The target is an SRPBCC family protein from Actinomycetota, or possibly one domain of it: MAVQRIDVRVRSTAAPAAVYALVRSGPSWPVWSPISSFELESEGEQGQESLGAIRVFRTKQPIGSVVSRERVVELVPDRRLGYTLLSGLPIRDYRATIDLAPTAAGTEIHWYSSFRPRFPGTGWLYRLVLGAFIRRCALGLAEHANQR

Our starting design is a 67-residue minibinder: DDFEDVDMDLAAAALNKAVEYYEKNPKKIAFLEATFDPDKKELTFEFKDKKGKVVHTMRFDLSADDQ

Co-folded model of the target and the binder:
């Protein structure tokens, strides 16, 4: 089944370190994103939300909620957080990256991902829905960081 | 392009409903396919058995109220 790709870019006036601190802090995500709650299921190799950590995010919807379990798989201080999806959506091979590039005015947030749909013919719909969700996350992150 | 004026929260809810139906009927359903009519802003799910026969259909109006 065809690979689906999401690619979102937004800008913040905050420095990369400030934006990075927010994306590294799972408890902050409900403050700046549509996510309702956070739980750390498993600590990473160096404790807390370091590499290998399993982060659980709950997002309320009109009917029920989505519970996503994500593993932190890449960290470059102040520049990148990469993660995979372990469960929560009927998709496969989901990998996402949040890149933070310094700009003259602050930071460019580049949030991109790829995945395969579980069901034939549904990939475009998951791309549309998840793309909208990620864009709301990226905009919320940028706006929240701007206030720092 | 054709998704301008589509309510993405409705799309997400529709998708969750379709997956819920699939998960409650795992012996009947082998495939779930989605199509979208941009003129009607209507999302259709077709639930198919192992032979590709449609055994159930769901339709959702995804029109945004502001347009």
């Amino acid at each position: 089944m065809a690979v689906q790709r999401i690619d979102v870019r937004v800008r913040s006036t905050a420095a990369p370190a400030a934006v990075y601190a927010l994306v590294r802090s799972g408890p902050s995500w409900p403050v700046w994103s549509p996510i309702s709650s956070f739980e750390l299921e498993s600590e990473g190799e160096q404790g807390q939300e370091s590499l290998g950590a399993i982060r659980v995010f709950r997002t309320k919807q009109p009917i029920g909620s989505v519970v996503s379990r994500e593993r932190v798989v890449e960290l470059v201080p102040d520049r990148r957080l990469g993660y995979t999806l372990l469960s929560g959506l009927p998709i496969r091979d989901y990998r996402a990256t949040i890149d933070l590039a310094p700009t003259a005015a602050g930071t460019e947030i580049h949030w991109y991902s790829s995945f395969r749909p579980r069901f034939p013919g549904t990939g475009w719909l998951y791309r549309l829905v998840l793309g909208a969700f990620i864009r709301r996350c990226a905009l919320g992150l940028a706006e929240h960081a701007n206030q720092r | 392009d054709d998704f301008e004026d589509v309510d993405m929260d409705l799309a997400a809810a529709a998708l969750n409903k379709a997956v819920e139906y699939y998960e409650k009927n795992p012996k009947k359903i082998a495939f779930l396919e989605a199509t979208f009519d941009p003129d009607k802003k209507e999302l259709t799910f077709e639930f198919k058995d192992k032979k590709g026969k449609v055994v159930h259909t769901m339709r959702f109006d995804l029109s945004a109220d502001d347009q």

The site is largely hydrophobic. The binder's first helix and two strands meet the target's loop around Phe119 and the helix running through Trp124, Leu125 and Tyr126. The binder's helix also reaches Pro62, Ile63 and Pro90 in other target loops. Every residue we name up to position 45 is the binder's, and every one from 61 onward is the target's.

All the structures and binding effects here come from prediction, not from laboratory experiments. We compare each variant with the baseline, the best design so far.

## Positions 3 and 17

We begin with tyrosine in place of Phe3, a loop residue resting on the target's Trp124 and Leu128, and leucine in place of Lys17, a helix residue against Ile63. Predicted affinity is essentially unchanged, so the baseline stays. Both new side chains keep the same partners, suggesting that a ring and a hydrocarbon chain still do the same jobs.

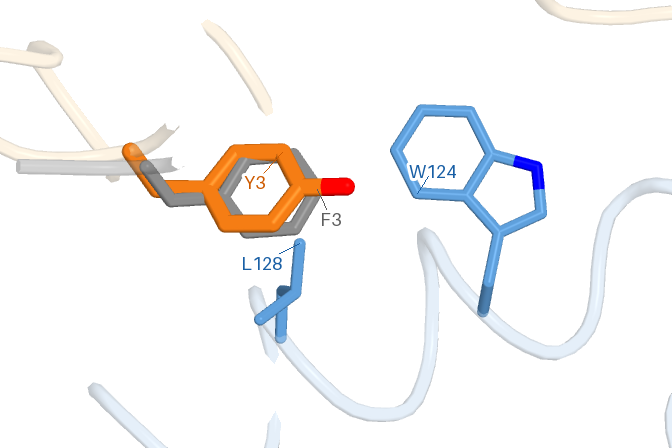
Tyrosine in place of Phe3 beside Trp124 and Leu128, with the old side chain gray, the new one orange and target residues blue. Dashes in these pictures mark polar contacts in a single prediction; the text goes by what most predictions agree on, which may be fewer bonds.

## Position 32

Next comes phenylalanine in place of Leu32, which lies on the first strand and touches the target's Phe119. This is predicted to strengthen binding, and it becomes the baseline. The ring keeps Phe119 and also reaches Thr122, probably covering more of this loop than leucine can.

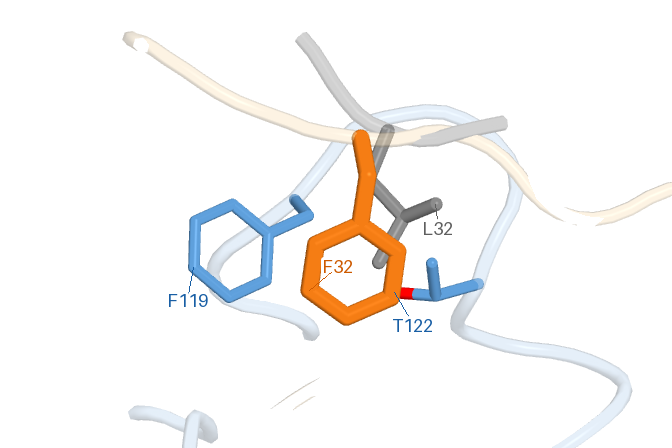
Phenylalanine in place of Leu32, with the target's Phe119 and Thr122.

## Positions 11 and 34

This variant has leucine in place of Ala11 and methionine in place of Ala34. Ala11, on the helix, grazes the target's Leu125 and Val129. Ala34, on the first strand, sits against Trp124 and makes backbone hydrogen bonds to it and to Gly121.

The pair is strongly disfavored by the calculation, which finds no reliable binding arrangement. Either larger side chain might crowd a close fit, but we cannot separate them.

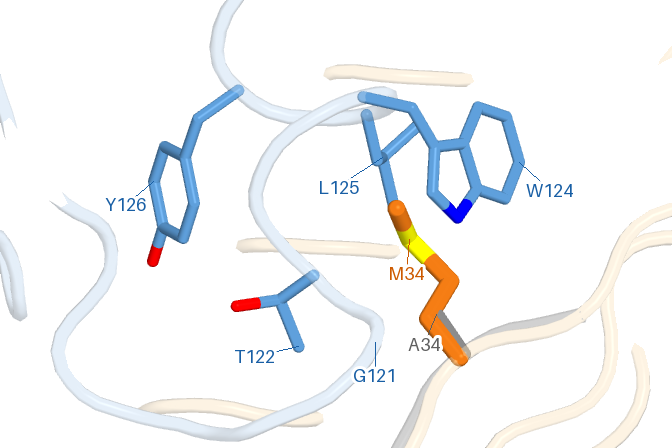
Methionine in place of Ala34, overlaid on the baseline pose near the target's Gly121, Thr122, Trp124, Leu125 and Tyr126.

## Position 43

Now take histidine in place of Leu43, a second-strand residue nestled against the target's Trp124 and Leu125. Predicted affinity decreases sharply, and the binder has no dependable placement. A polar ring is probably a poor match for this greasy patch.

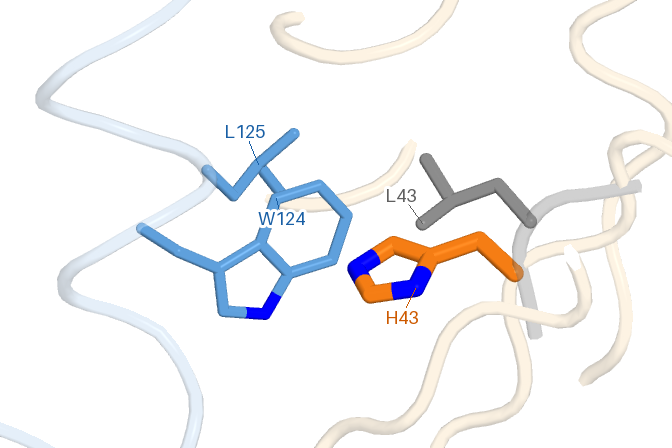
Histidine in place of Leu43, with the target's Trp124 and Leu125.

## Position 33

Here we have arginine in place of Glu33, which leans on the target's Pro120 from the first strand. Predicted affinity hardly moves, and we keep the baseline. Arginine only brushes Pro120, Gly121 and Thr122, so the sign of the charge seems to matter little here.

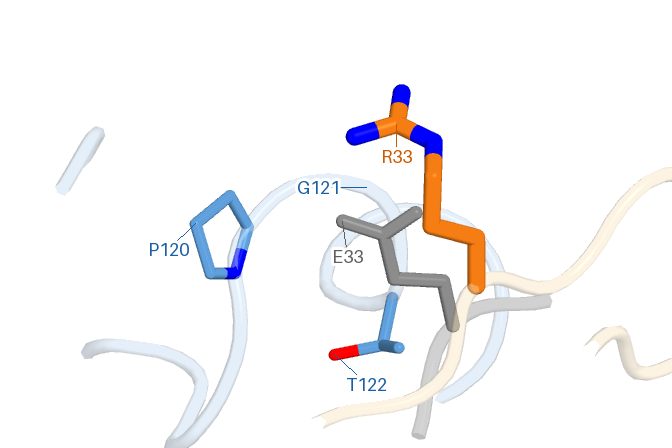
Arginine in place of Glu33, near the target's Pro120, Gly121 and Thr122.

## Positions 32 and 33

Consider tyrosine in place of Phe32, which contacts the target's Phe119 and Thr122, together with threonine in place of Glu33, beside Pro120. The combination is predicted to stabilize the complex, and both mutations carry forward.

Tyr32 retains the ring's contacts and adds a hydrogen bond to Tyr126. Thr33 skims Pro120 and Thr122, while the binder's Leu15 gains contact with Val129. The hydrogen bond is a plausible explanation, though neither mutation is tested alone.

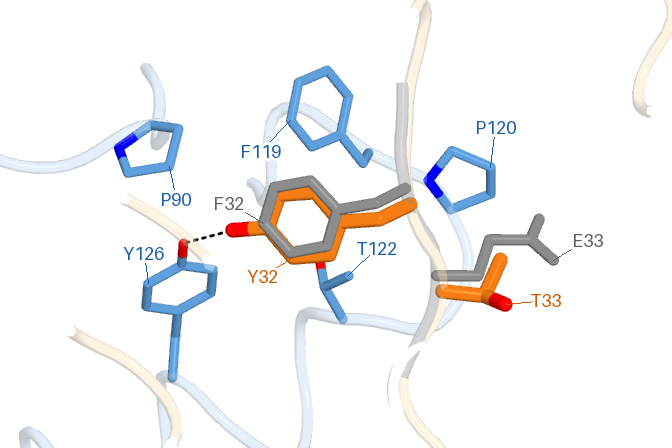
Tyrosine in place of Phe32 and threonine in place of Glu33, with the target's Pro90, Phe119, Pro120, Thr122 and Tyr126.

## Positions 16 and 32

We now put glutamine in place of Asn16, a helix residue hydrogen-bonded to the target's Gln61, and leucine in place of Tyr32, the partner of Phe119, Thr122 and Tyr126. Predicted affinity is much lower.

Both hydrogen bonds disappear, as do the contacts of Leu15 with Val129 and Phe31 with Phe119. A new salt bridge from Glu23 to the target's Arg118 apparently cannot compensate. The result fits a preference for a ring at 32, but glutamine may share the responsibility.

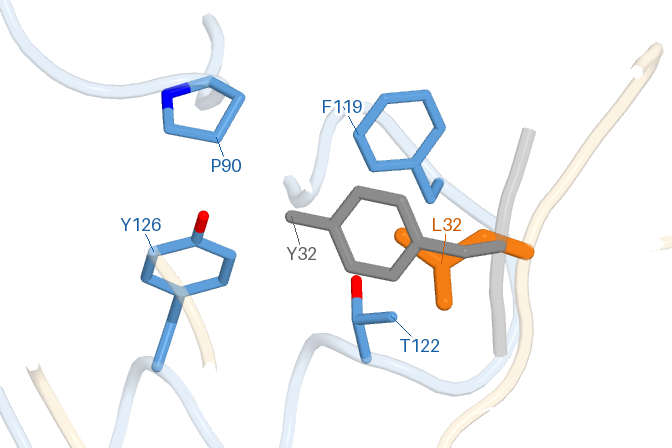
Leucine in place of Tyr32, with the target's Pro90, Phe119, Thr122 and Tyr126.

## Position 13

What about serine in place of Ala13, a helix residue now in light contact with the target's Gln61? It is predicted to weaken binding. Serine makes a hydrogen bond to the backbone of Ile63, but Asn16 loses its packing against Gln61. The new bond may not repay that loss and the cost of taking a hydroxyl out of water.

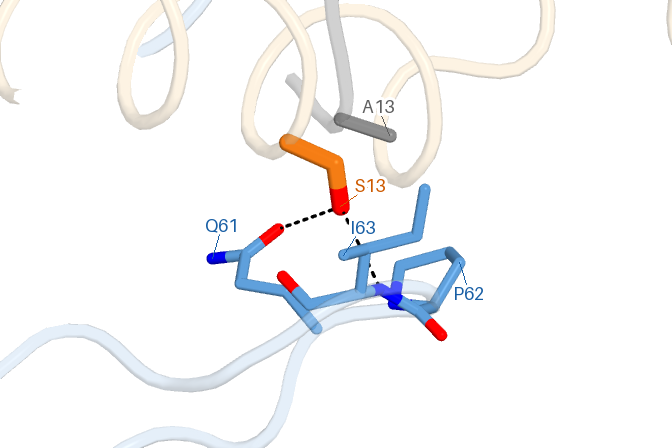
Serine in place of Ala13, near the target's Gln61, Pro62 and Ile63.

## Position 30

On the first strand, we try methionine in place of Ala30, which only just reaches the target's Phe119. Predicted affinity decreases substantially. Methionine makes the same marginal contact, so the contacts do not explain this result.

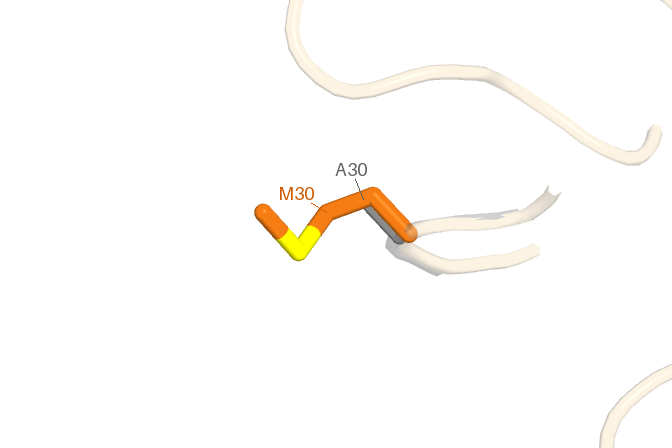
Methionine in place of Ala30, with no target residue close enough to be drawn.

## Position 31

One step along is proline in place of Phe31, which lies against the target's Phe119 and Pro120. This is predicted to destabilize the complex severely. Proline keeps both neighbors, but Leu15 loses Val129 and Asn16 loses Gln61. With its constrained backbone and no amide hydrogen, proline may distort the strand and shift the wider interface.

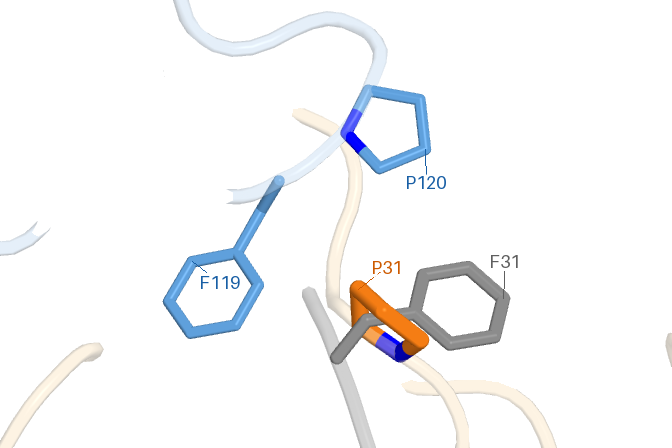
Proline in place of Phe31, with the target's Phe119 and Pro120.

## Positions 3 and 22

This variant combines leucine in place of Phe3, on the target's Trp124 and Leu128, with arginine in place of Tyr22, a helix residue touching Phe119. Predicted affinity is lower. Those contacts persist, and the binder's Met8 gains Val129, but Arg22 sits close to the target's Arg118. Charge repulsion could be responsible, as could the loss of either aromatic ring.

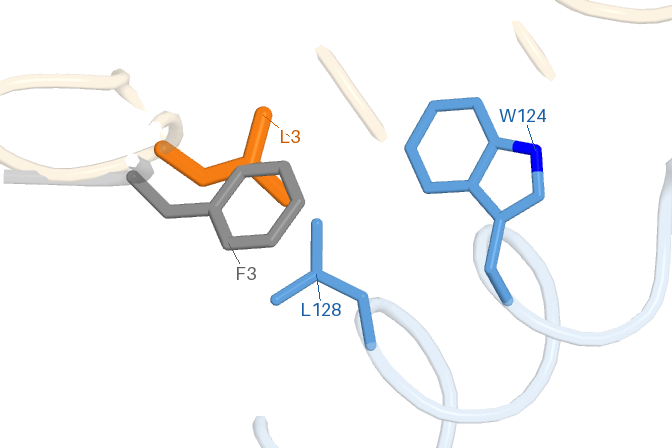
Leucine in place of Phe3, with the target's Trp124 and Leu128.

## Position 15

Let us try tyrosine in place of Leu15, which points from the helix toward the target's Leu125, Tyr126 and Val129. The calculation disfavors it heavily. Tyrosine keeps the first two contacts and loses Val129, perhaps because the ring is too bulky for the space between the helices.

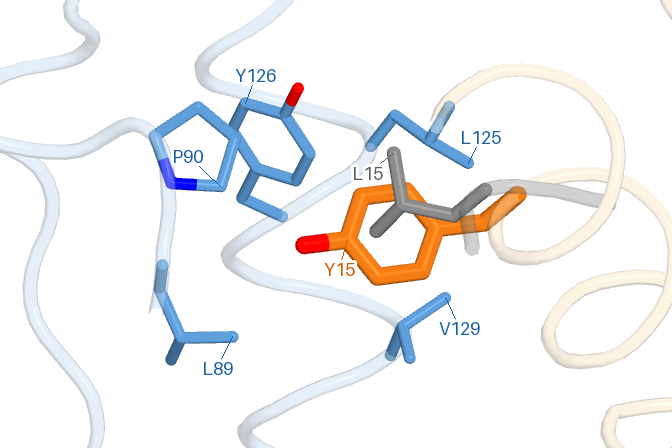
Tyrosine in place of Leu15, among the target's Leu89, Pro90, Leu125, Tyr126 and Val129.

## Position 12

Nearby on the helix, we put leucine in place of Ala12, which grazes the target's Val129. The mutation is predicted to weaken binding greatly. Leucine makes fuller contact with Val129, but Ala34 loses both its packing and its backbone hydrogen bond with Trp124. The added bulk probably acts as a wedge.

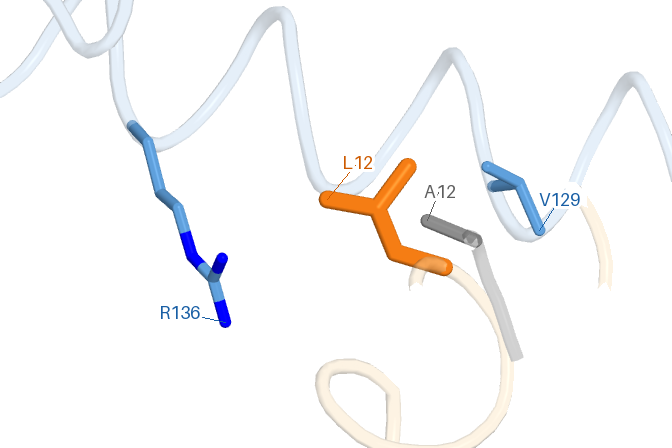
Leucine in place of Ala12, near the target's Val129 and Arg136.

## Positions 11 and 30

Next are lysine in place of Ala11 and serine in place of Ala30, where the alanines lightly touch the target's Val129 and Phe119, respectively. Predicted affinity falls steeply, with no trustworthy pose. Lysine may be too long for its space, though serine could also contribute.

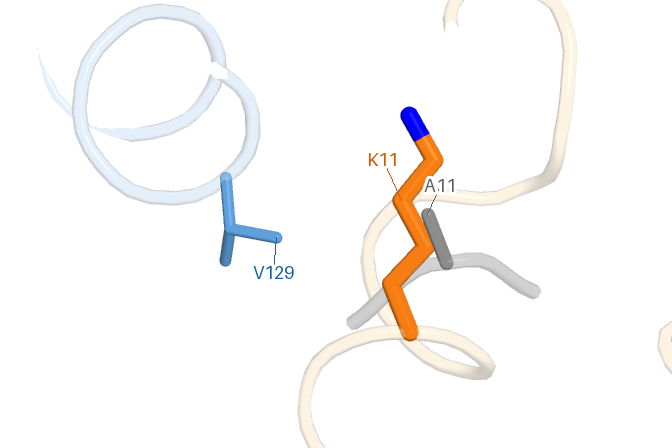
Lysine in place of Ala11, near the target's Val129.

## Positions 11 and 16

Here is arginine in place of Ala11, beside the target's Val129, with aspartate in place of Asn16, the hydrogen-bond partner of Gln61. The pair is predicted to destabilize the complex greatly, and the binder's placement is uncertain. Arginine adds bulk, while aspartate gives up a side-chain hydrogen-bond donor, and either might matter.

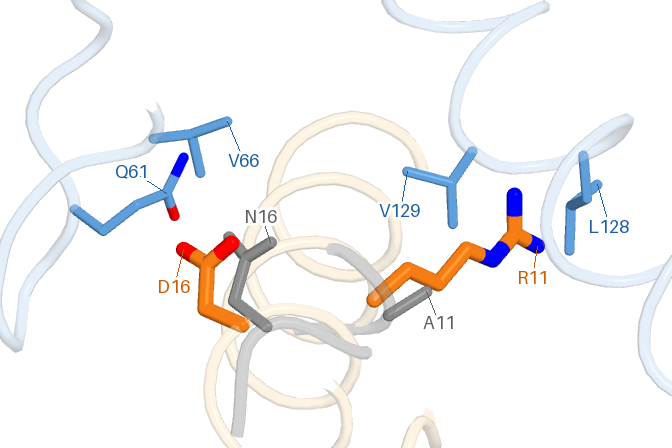
Aspartate in place of Asn16 and arginine in place of Ala11, overlaid on the baseline pose near the target's Gln61, Val66, Leu128 and Val129.

## Position 33 again

Now we have isoleucine in place of Thr33, which skims the target's Pro120 and Thr122. Predicted affinity decreases. The same faint contacts remain and offer no explanation, although this position may simply prefer a polar side chain.

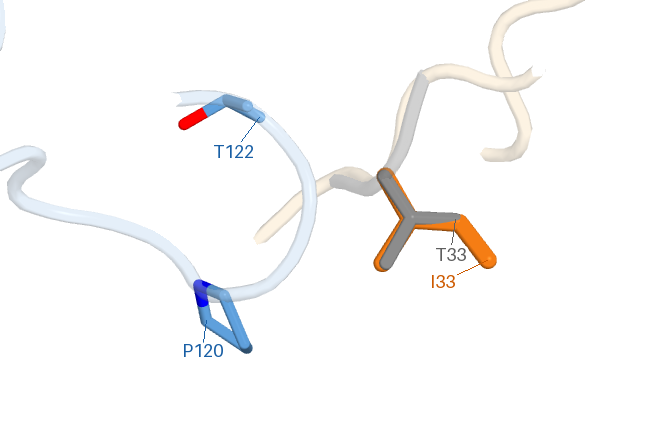
Isoleucine in place of Thr33, near the target's Pro120 and Thr122.

## Positions 3 and 43

Take tryptophan in place of Phe3 and arginine in place of Leu43. Both original residues touch the target's Trp124, with Phe3 also on Leu128 and Leu43 on Leu125. Predicted affinity is far lower, and no convincing pose emerges. The histidine result makes a polar group at 43 the likelier cause, but we cannot clear tryptophan.

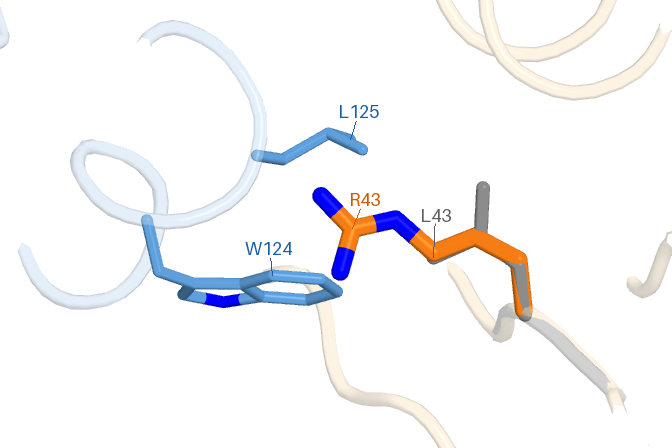
Arginine in place of Leu43, overlaid on the baseline pose beside the target's Trp124 and Leu125.

## Position 15 again

We turn to aspartate in place of Leu15, facing the target's Leu125, Tyr126 and Val129. This is strongly disfavored by the calculation, which cannot place the binder with confidence. Burying a negative charge among these side chains is probably costly.

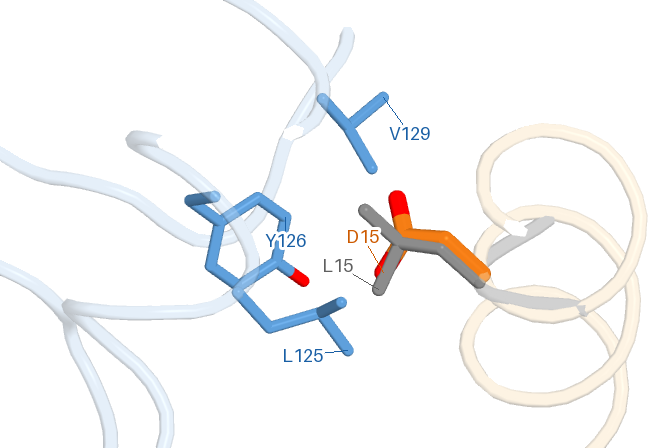
Aspartate in place of Leu15, overlaid on the baseline pose near the target's Leu125, Tyr126 and Val129.

## Positions 15 and 20

This variant puts alanine in place of Leu15, against the target's Leu125, Tyr126 and Val129, and lysine in place of Glu20, a helix residue with no consistent target contact. Predicted affinity increases greatly, and both mutations enter the baseline.

Ala15 touches only Tyr126, while Lys20 hydrogen-bonds to the backbone of Ser65. Asn16 trades its hydrogen bond with Gln61 for one to the backbone of Ile63 and gains contact with Val66, and Ala13 settles against Pro62. A small, uncharged residue at 15 may let the helix reseat itself, which would fit the tyrosine and aspartate results. Still, we cannot divide the credit between alanine and lysine.

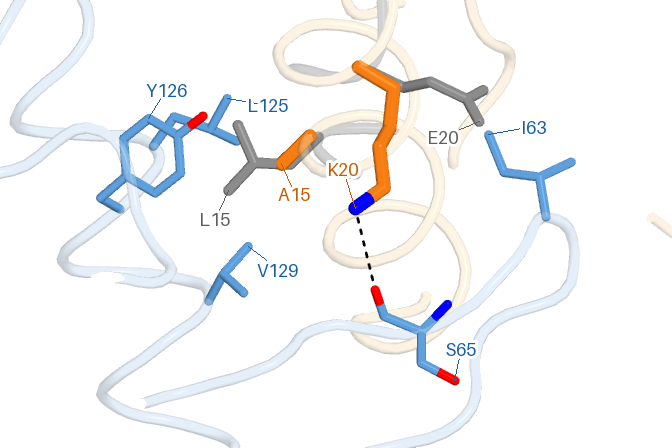
Alanine in place of Leu15 and lysine in place of Glu20, with the target's Ile63, Ser65, Leu125, Tyr126 and Val129.

## What this target wants

That last variant is the best overall: DDFEDVDMDLAAAAANKAVKYYEKNPKKIAFYTATFDPDKKELTFEFKDKKGKVVHTMRFDLSADDQ

It differs from the start by Ala15, Lys20, Tyr32 and Thr33. Its predicted affinity is far higher, and its interface is modelled with confidence.

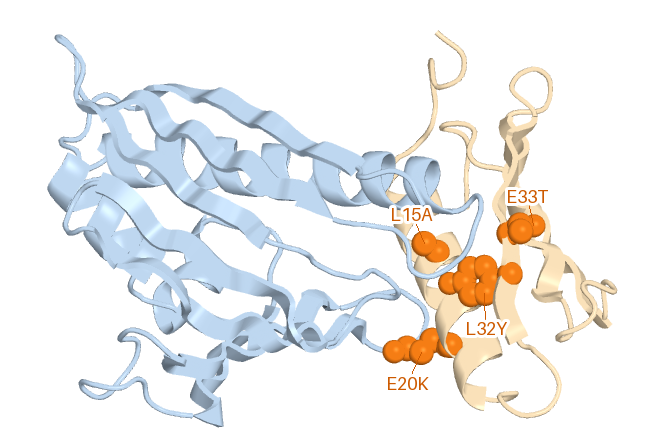
The final complex, with the target pale blue, the binder pale orange and the side chains that differ from the start as orange spheres.

The predictions favor hydrophobic cover for the target's helix. The binder's Phe3, Ala34, Phe36 and Leu43 surround Trp124, Leu43 and Phe45 meet Leu125, and Met8 lies on Leu128 and Ala132. Around the target's Phe119 they favor rings: Tyr22, Phe31 and especially position 32, where tyrosine also hydrogen-bonds to Tyr126.

Along the binder's helix, they favor alanine at 11, 12, 13 and 15, although the evidence for 11 and for alanine at 15 comes only from paired mutations. Polar residues secure the edges, with Asp9 paired to the target's Arg136, and Asn16 and Lys20 bonded to the backbone at Ile63 and Ser65.

The calculations argue against polar groups at 43, a bulky ring or negative charge at 15, added bulk at 12 or 30, proline at 31, isoleucine at 33 and, less certainly, a positive charge at 22. Above all, they favor side chains that let the binder's helix and strands fit the target together, since a contact gained in one place can cost others elsewhere.